The target was the acyl-coenzyme A thioesterase 13-like protein of Atheta coriaria, or possibly one domain of it.

Target sequence: MAATTKAVSAIRNYLKNCSGFESILKNIKIISAGNGTCLAEYKVEQNATNVLGSLHGGFTATLVDATSTYALYCDQDEITPSVSLDMHMTYMKAANLGDEILIDAKTMRAGKNLAYLRVEVKNKQTGDLLAQALHTRFLLSEKSY

The starting design was a 76-residue helical minibinder: MSERKLDQIARILARADGRPYLPFELAMALGEVTKEEFRDHPRLQRVVREYYDRHGDDLPPQHAAVLRQLLAQADQ

This is the structural model for those sequences.
């Protein structure tokens, strides 16, 4: 409980202070984070939509990248910097302006050199699966930094 | 947070002294350091202040903010 509360607070504070590209995520709400997972909520805003009013696929990928990185942080006992190796997105259903979505990221396995994360994006009200992703991250040794 | 992890943070920051950036995971770990933990860890206090004094102007705003918040807690 306390460790989960600290992680949520740290992530929220980090996002609050973002500028540049990461600031597009400033309005996500971190619901829980800990034990290799991160659950976030986002209400689809105008700046995240394409010309048809649907959530932009690139914005969805950014949500996946960020929340899975937070999930991995919550899986590692020691500080273990990492970088993206690949991300595979599958888009199943559109989210529209004003929809509330849940982004549920989980660490599936973290080995010595690689971590595998899964993310599901769902409509909060209907439960519909909107997208899912697999994210592989390369774990950097402490010696490298 | 364990003493071992606080020591790891200090060690990584001391080694990163020549680089004006923080890995995300280090920034998050710094953000989880409590007021009491920071107060009770003189080495970490020294390393954070030295790093911030040297690189604070060159850091991304979100990273600089984490360090400023820690240092402000120590001054209370």
């Amino acid at each position: 409980m306390a460790a989960t509360t600290k992680a949520v607070s740290a992530i929220r504070n980090y996002l609050k202070n973002c500028s540049g590209f990461e600031s597009i995520l400033k309005n996500i709400k971190i619901i829980s984070a800990g034990n290799g997972t991160c659950l976030a909520e986002y209400k689809v805003e105008q700046n995240a939509t394409n010309v048809l009013g649907s959530l932009h696929g690139g914005f969805t990928a950014t949500l996946v990248d960020a929340t899975s990185t937070y999930a991995l942080y919550c899986d590692q006992d020691e500080i273990t910097p990492s970088v993206s190796l690949d991300m595979h997105m599958t888009y199943m259903k559109a989210a529209n302006l004003g929809d509330e979505i849940l982004i549920d990221a989980k660490t599936m396995r973290a080995g010595k050199n690689l971590a595998y994360l899964r993310v599901e994006v769902k409509n909060k009200q209907t439960g519909d699966l909107l997208a899912q992703a697999l994210h592989t991250r390369f774990l950097l040794s402490e010696k490298s930094y | 947070m364990s003493e071992r992890k606080l020591d790891q943070i200090a060690r990584i920051l001391a080694r990163a002294d020549g680089r004006p950036y923080l890995p995300f995971e280090l920034a998050m770990a710094l953000g989880e350091v409590t007021k009491e933990e920071f107060r009770d860890h003189p080495r970490l206090q020294r390393v954070v202040r030295e790093y911030y004094d040297r690189h604070g102007d060159d850091l991304p705003p979100q990273h600089a903010a984490v360090l400023r918040q820690l240092l402000a807690q120590a001054d209370q």

The site centred on a helical surface bearing target A10, I11, Y14, T69, Y70 and Y73. Loops flanked it, one carrying C18 and S19, another running from Q76 to P81, and a third carrying E142 and Y145. All structures and effects on binding described here were computed, not measured. Each mutant was made from, and compared with, the best design so far, called the parent.

The first mutant combined R19P, M28R and E32L. Binder R19 had no steady contact, M28 lay against target A10, I11, Y14 and Y73, and E32 hydrogen-bonded to target Y73 and the A7 backbone. The mutant was predicted to perform far worse than the parent and could not be placed reliably. A charge in a hydrophobic patch and lost hydrogen bonds were both plausible causes.

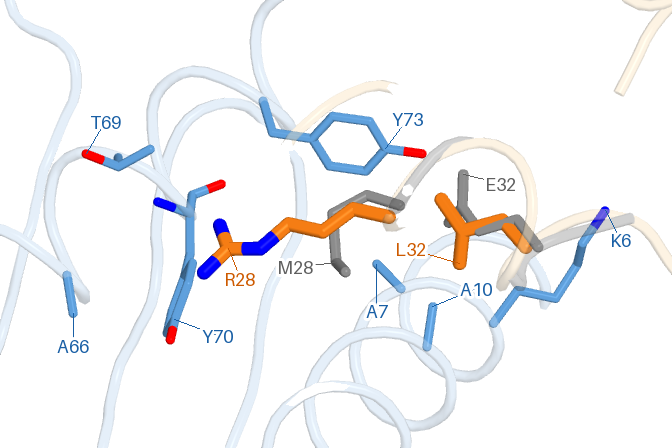
M28R and E32L laid onto the parent's pose near target A7, A10 and Y73, with old side chains gray, new ones orange and target residues blue. The close-ups each come from a single predicted structure, whose polar contacts are dashed; the description keeps to bonds found in a majority of the models.

P61G replaced a proline in binder helix 5 that rested on target S19. Modelling suggested that it enhanced recognition, and it became the parent. G61 made a backbone hydrogen bond to S19, perhaps because glycine has the amide hydrogen and flexibility that proline lacks.

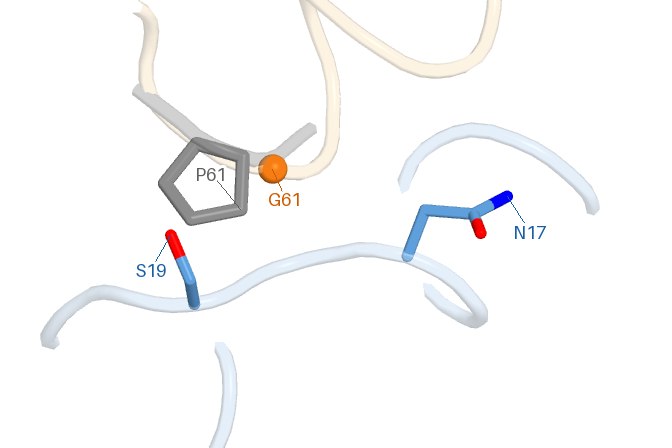
P61G beside target N17 and S19.

Q8M, M28H and Q62E came together. Binder Q8 hydrogen-bonded to target E142 and the I79 backbone, M28 occupied the hydrophobic patch, and Q62 contacted target Y14 and N17 through S19. In the model this mutant seemed a far weaker binder, with no dependable pose. Two amide donors were gone and the patch had received a polar ring, so no single cause stood out.

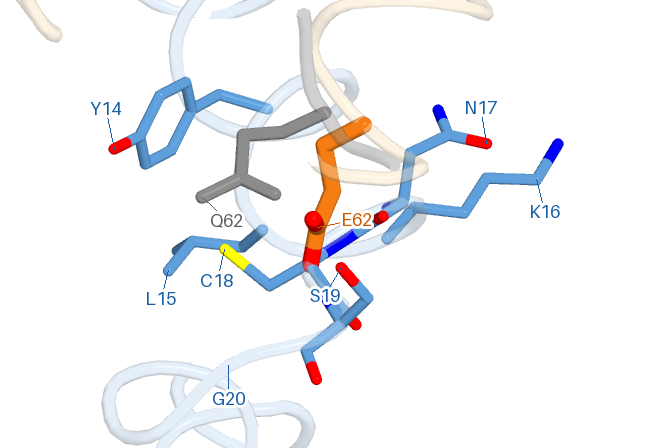
Q62E laid onto the parent's pose near target Y14, N17, C18 and S19.

The next mutant carried E32I, P60F and H63Y. Binder E32 bonded to target K6, A7 and Y73, while P60 only grazed target S19 and H63 target Y14. It was expected to bind far less avidly than the parent, and its position was uncertain. Losing the carboxylate or crowding the edge with larger rings could have been responsible.

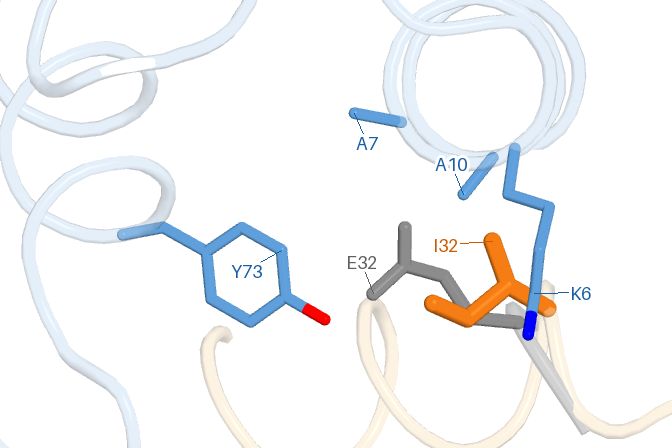
E32I laid onto the parent's pose near target K6, A7, A10 and Y73.

A16L enlarged a helix 1 residue that just reached target Y145. Its predicted performance was on par with the parent, which was retained. L16 packed against Y145, but binder R19 lost that contact and P23 left target P81, so the gains and losses may have cancelled.

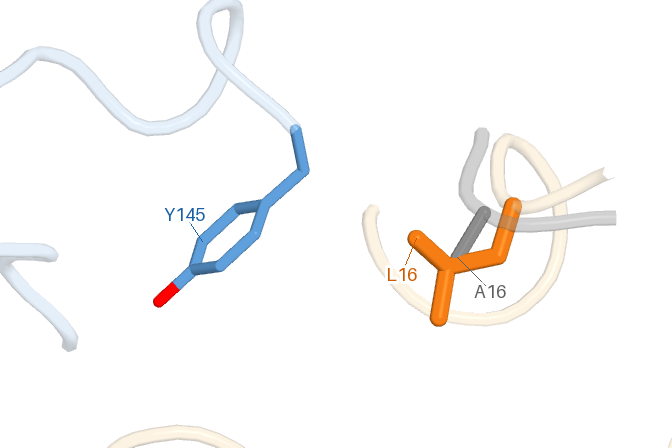
A16L beside target Y145.

R19I changed a binder loop residue that, in this parent, lay against target Y145 and hydrogen-bonded to its backbone. The model suggested that this hindered recognition. I19 made no lasting contact, and binder Q8, I12 and P23 also lost contacts with target E142 or Y145. Arginine's reach and donor groups probably helped hold this flank.

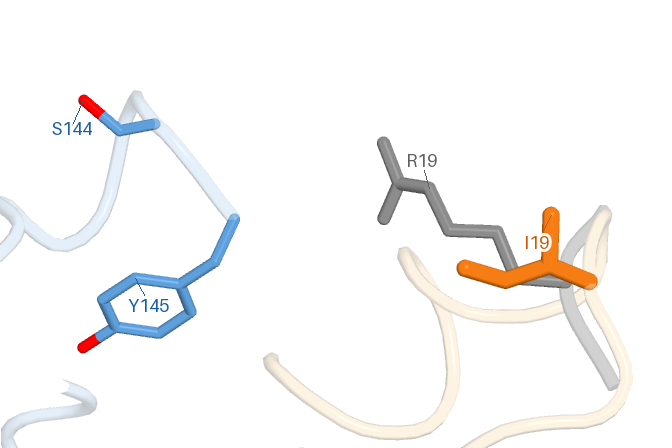
R19I beside target S144 and Y145.

Q69Y replaced the helix 5 glutamine that hydrogen-bonded to target N13. The modelled mutant appeared to be a much weaker binder, and no trustworthy complex emerged. A bulky, rigid ring probably could not reproduce the pairing of two amides.

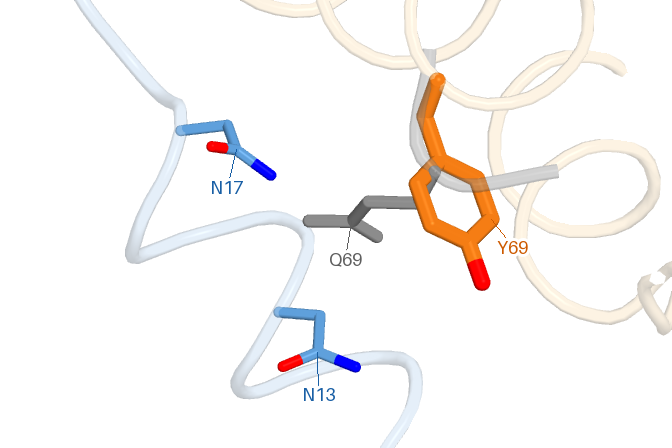
Q69Y beside target N13 and N17.

R19G, P23L and F24W were combined. Binder R19 held target Y145, P23 touched target P81 and Y145, and F24 sat against target Y14, T69 and Y70. Predicted avidity fell far below the parent's, and the binder found no reliable placement. Tryptophan may have been too large, or the two loop changes may have loosened the approach to helix 2.

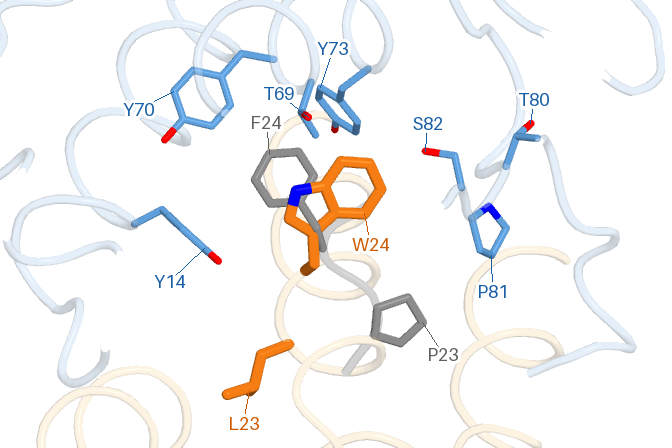
F24W and P23L laid onto the parent's pose near target Y14, T69, Y70 and P81.

T34V changed a binder loop residue that only brushed target K6. The mutant performed far worse than the parent in the prediction, without a credible pose. So faint a contact did not explain this, though the hydroxyl may have supported the binder's own fold.

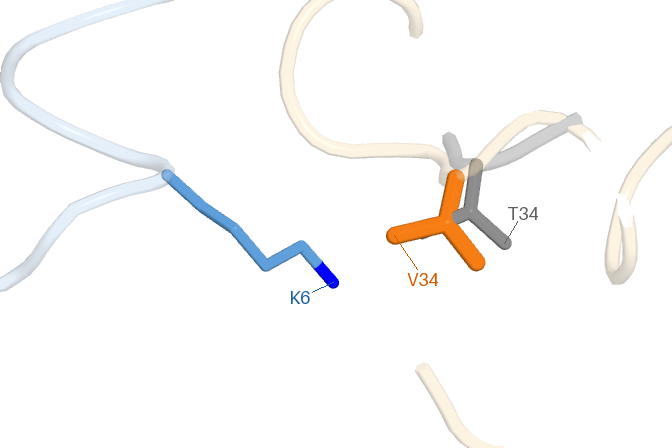
T34V beside target K6.

Q62R replaced the glutamine that lay against target Y14, N17 and C18 and hydrogen-bonded to the N17 and S19 backbones. The model indicated that it greatly hindered recognition. R62 still touched Y14 and N17 and gained a salt bridge to target E22, but both hydrogen bonds disappeared, as did the one from binder G61. The ion pair apparently could not replace a close fit to the loop backbone.

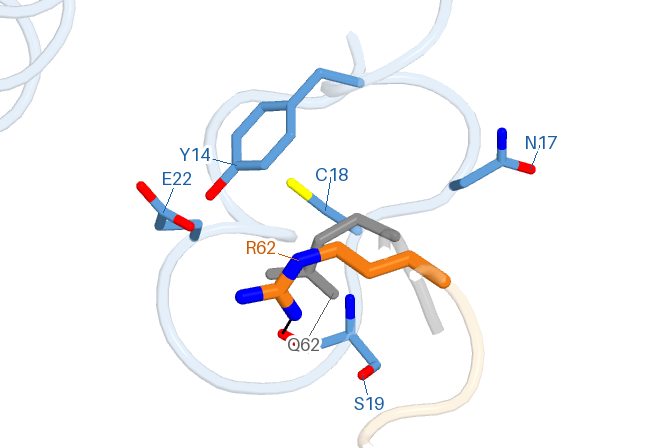
Q62R among target Y14, N17, C18, S19 and E22.

Another mutant joined Y21F, F24M and E32D. Binder Y21 had no persistent contact, F24 lay on target Y14, T69 and Y70, and E32 bonded to target K6, A7 and Y73. It looked a far weaker binder when modelled, and its pose was unresolved. Aspartate kept the charge but may have been too short, although the change was not tested alone.

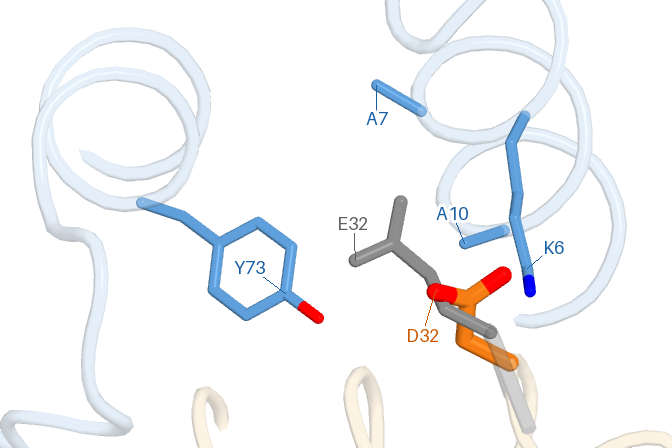
E32D near target K6, A7, A10 and Y73.

Q8I, A16P and P60L followed. Binder Q8 bonded to target I79 and E142, while A16 and P60 skimmed target Y145 and S19, respectively. The mutant was expected to bind less avidly than the parent. I8 only grazed target E78 and I79, P16 lost its contact, L60 stayed marginal, and binder I12 came away from I79 and E142. Lost hydrogen bonds and a proline in helix 1 may both have contributed.

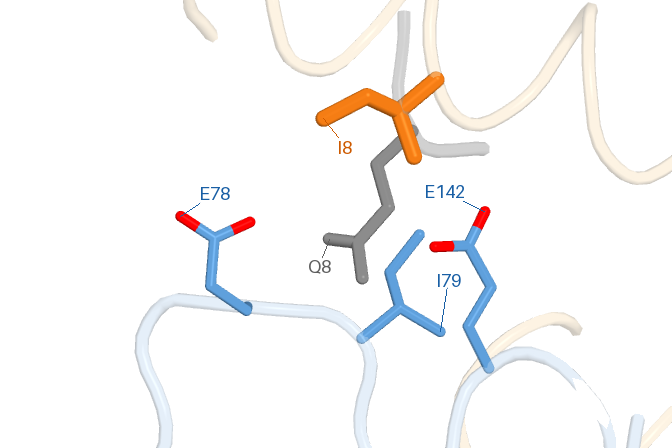
Q8I beside target E78, I79 and E142.

R11Q, A16S and E25I were made together. Binder R11 formed a salt bridge with target E142, and A16 lightly touched target Y145. E25 lay against target Y73, T80 and P81 and hydrogen-bonded to both the side chain and backbone of S82. Computed performance was far below the parent's, with no convincing pose. Removing two polar anchors at once was a likely reason.

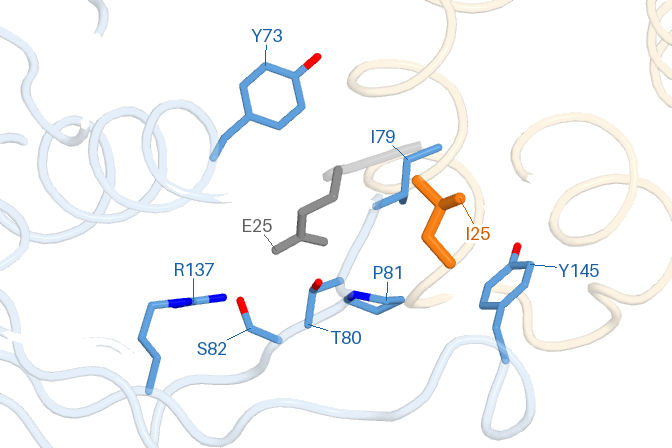
E25I laid onto the parent's pose near target Y73, T80, P81 and S82.

M1F changed the binder's first residue, which scarcely met target K6. Modelling suggested poorer recognition. F1 had no stable contact, binder R15 traded its salt bridge with target E142 for a bond to that residue's backbone, and I12 and R19 lost some packing. Why a terminal change would do this was unclear.

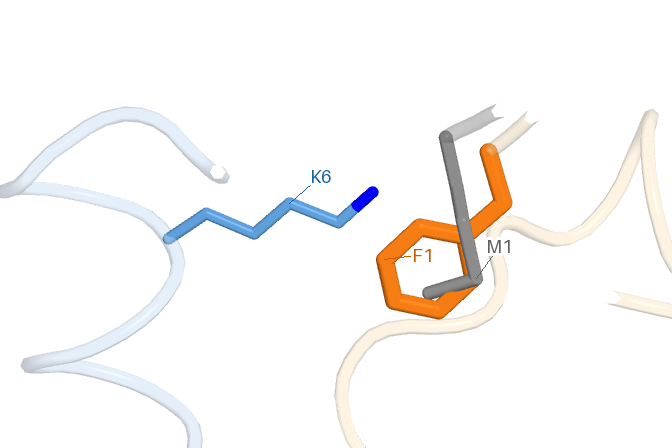
M1F near target K6.

I12M altered a helix 1 residue packed against target I79, E142 and Y145. The modelled mutant seemed a stronger binder and became the parent. M12 kept those neighbours, reached target P81 and added a backbone hydrogen bond to Y145. The longer, unbranched side chain probably fitted better between the two target loops.

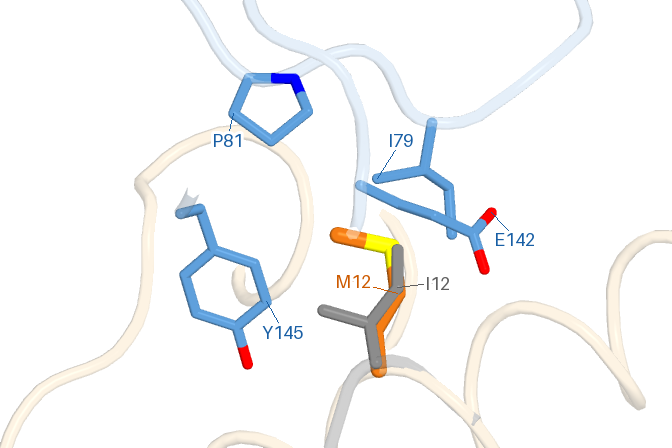
I12M among target I79, P81, E142 and Y145.

Q8E put an acid in place of the amide that bonded to target E142 and the I79 backbone. It was predicted to bind less avidly than the parent. E8 still touched I79 but made neither hydrogen bond, and binder M12 lost contact with E142. Glutamate is nearly the same shape as glutamine, which pointed to the missing donor and to repulsion from nearby target acids.

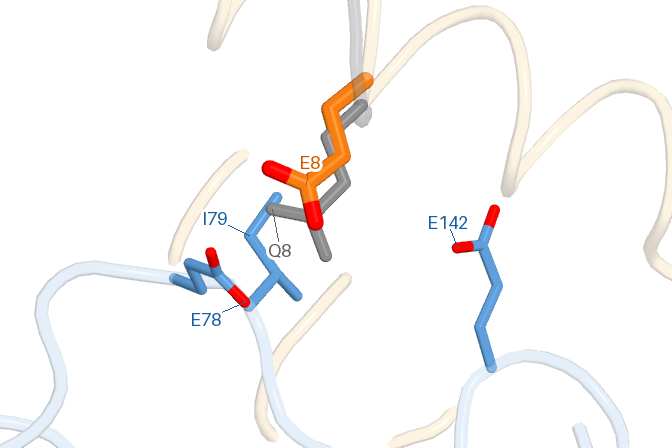
Q8E beside target E78, I79 and E142.

K5F, E25G and E32N made up the next mutant. Binder K5 touched target I79 and bonded to the D77 backbone, E25 bonded to target S82, and E32 to target A7 and Y73. Predicted performance was far worse than the parent's, and the pose was unreliable. Three hydrogen-bonding residues had changed, and glycine may also have weakened helix 2.

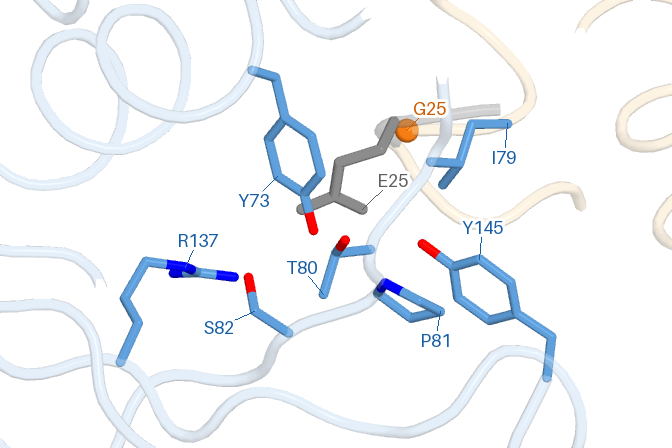
E25G near target Y73, T80, P81 and S82.

F24M, M28L and L30I all fell in helix 2. Binder F24 lay on target Y14, T69 and Y70, M28 on target A10, I11, Y14 and Y73, and L30 had no regular contact. The model suggested enhanced recognition, and all three changes were kept. M24 retained the same partners, L28 kept all but A10, and I30 stayed off the target, while binder E32 lost its bond to A7. The contacts did not explain the gain or assign it to one change. Methionine was evidently tolerated at position 24 here, so the earlier loss with F24M more likely involved Y21F or E32D.

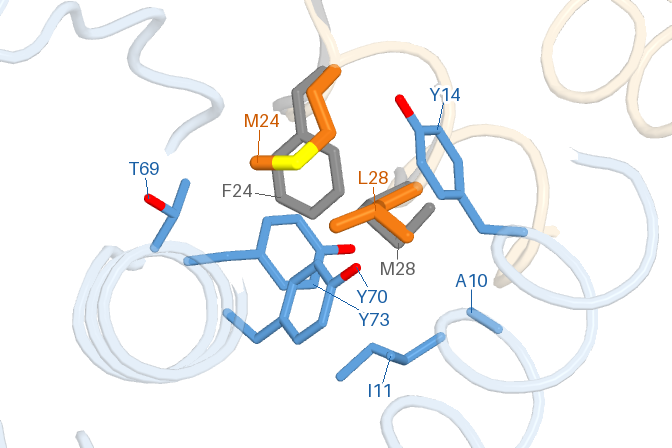
M28L and F24M among target A10, I11, Y14, T69, Y70 and Y73.

That mutant was the best overall, carrying P61G, I12M, F24M, M28L and L30I. It was predicted to bind far better than the starting design, with a confidently modelled interface.

Final sequence: MSERKLDQIARMLARADGRPYLPMELALAIGEVTKEEFRDHPRLQRVVREYYDRHGDDLPGQHAAVLRQLLAQADQ

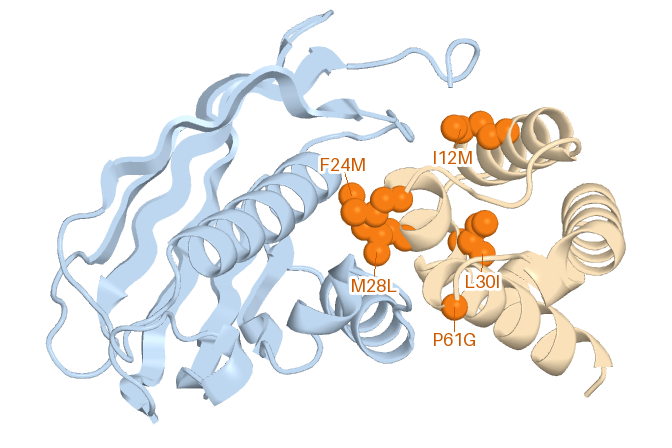
The final complex, with the target pale blue, the binder pale orange and side chains that differ from the start shown as orange spheres.

Taken together, the predictions favored a hydrophobic centre ringed by well-placed polar groups. Binder positions 24 and 28 covered the patch around target Y14, Y70 and Y73, with methionine and leucine in the best design. Methionine at position 12 spanned target I79, P81 and E142. Around these, the models favored glutamines at binder positions 8, 62 and 69, arginine at 19 against target Y145, and glycine at 61 for a backbone bond to target S19. Binder E25 and E32 bonded to target S82 and Y73, and every mutant replacing either fared far worse, though always alongside other changes. Binder R4, R11 and E37 supplied salt bridges to target E78, E142 and K6.

The predictions argued against an acid at binder position 8, arginine at 62, isoleucine at 19 and tyrosine at 69, and less directly against charged or polar side chains at 28. They also favored keeping binder M1 and T34, whose faint contacts did not make them safe to change.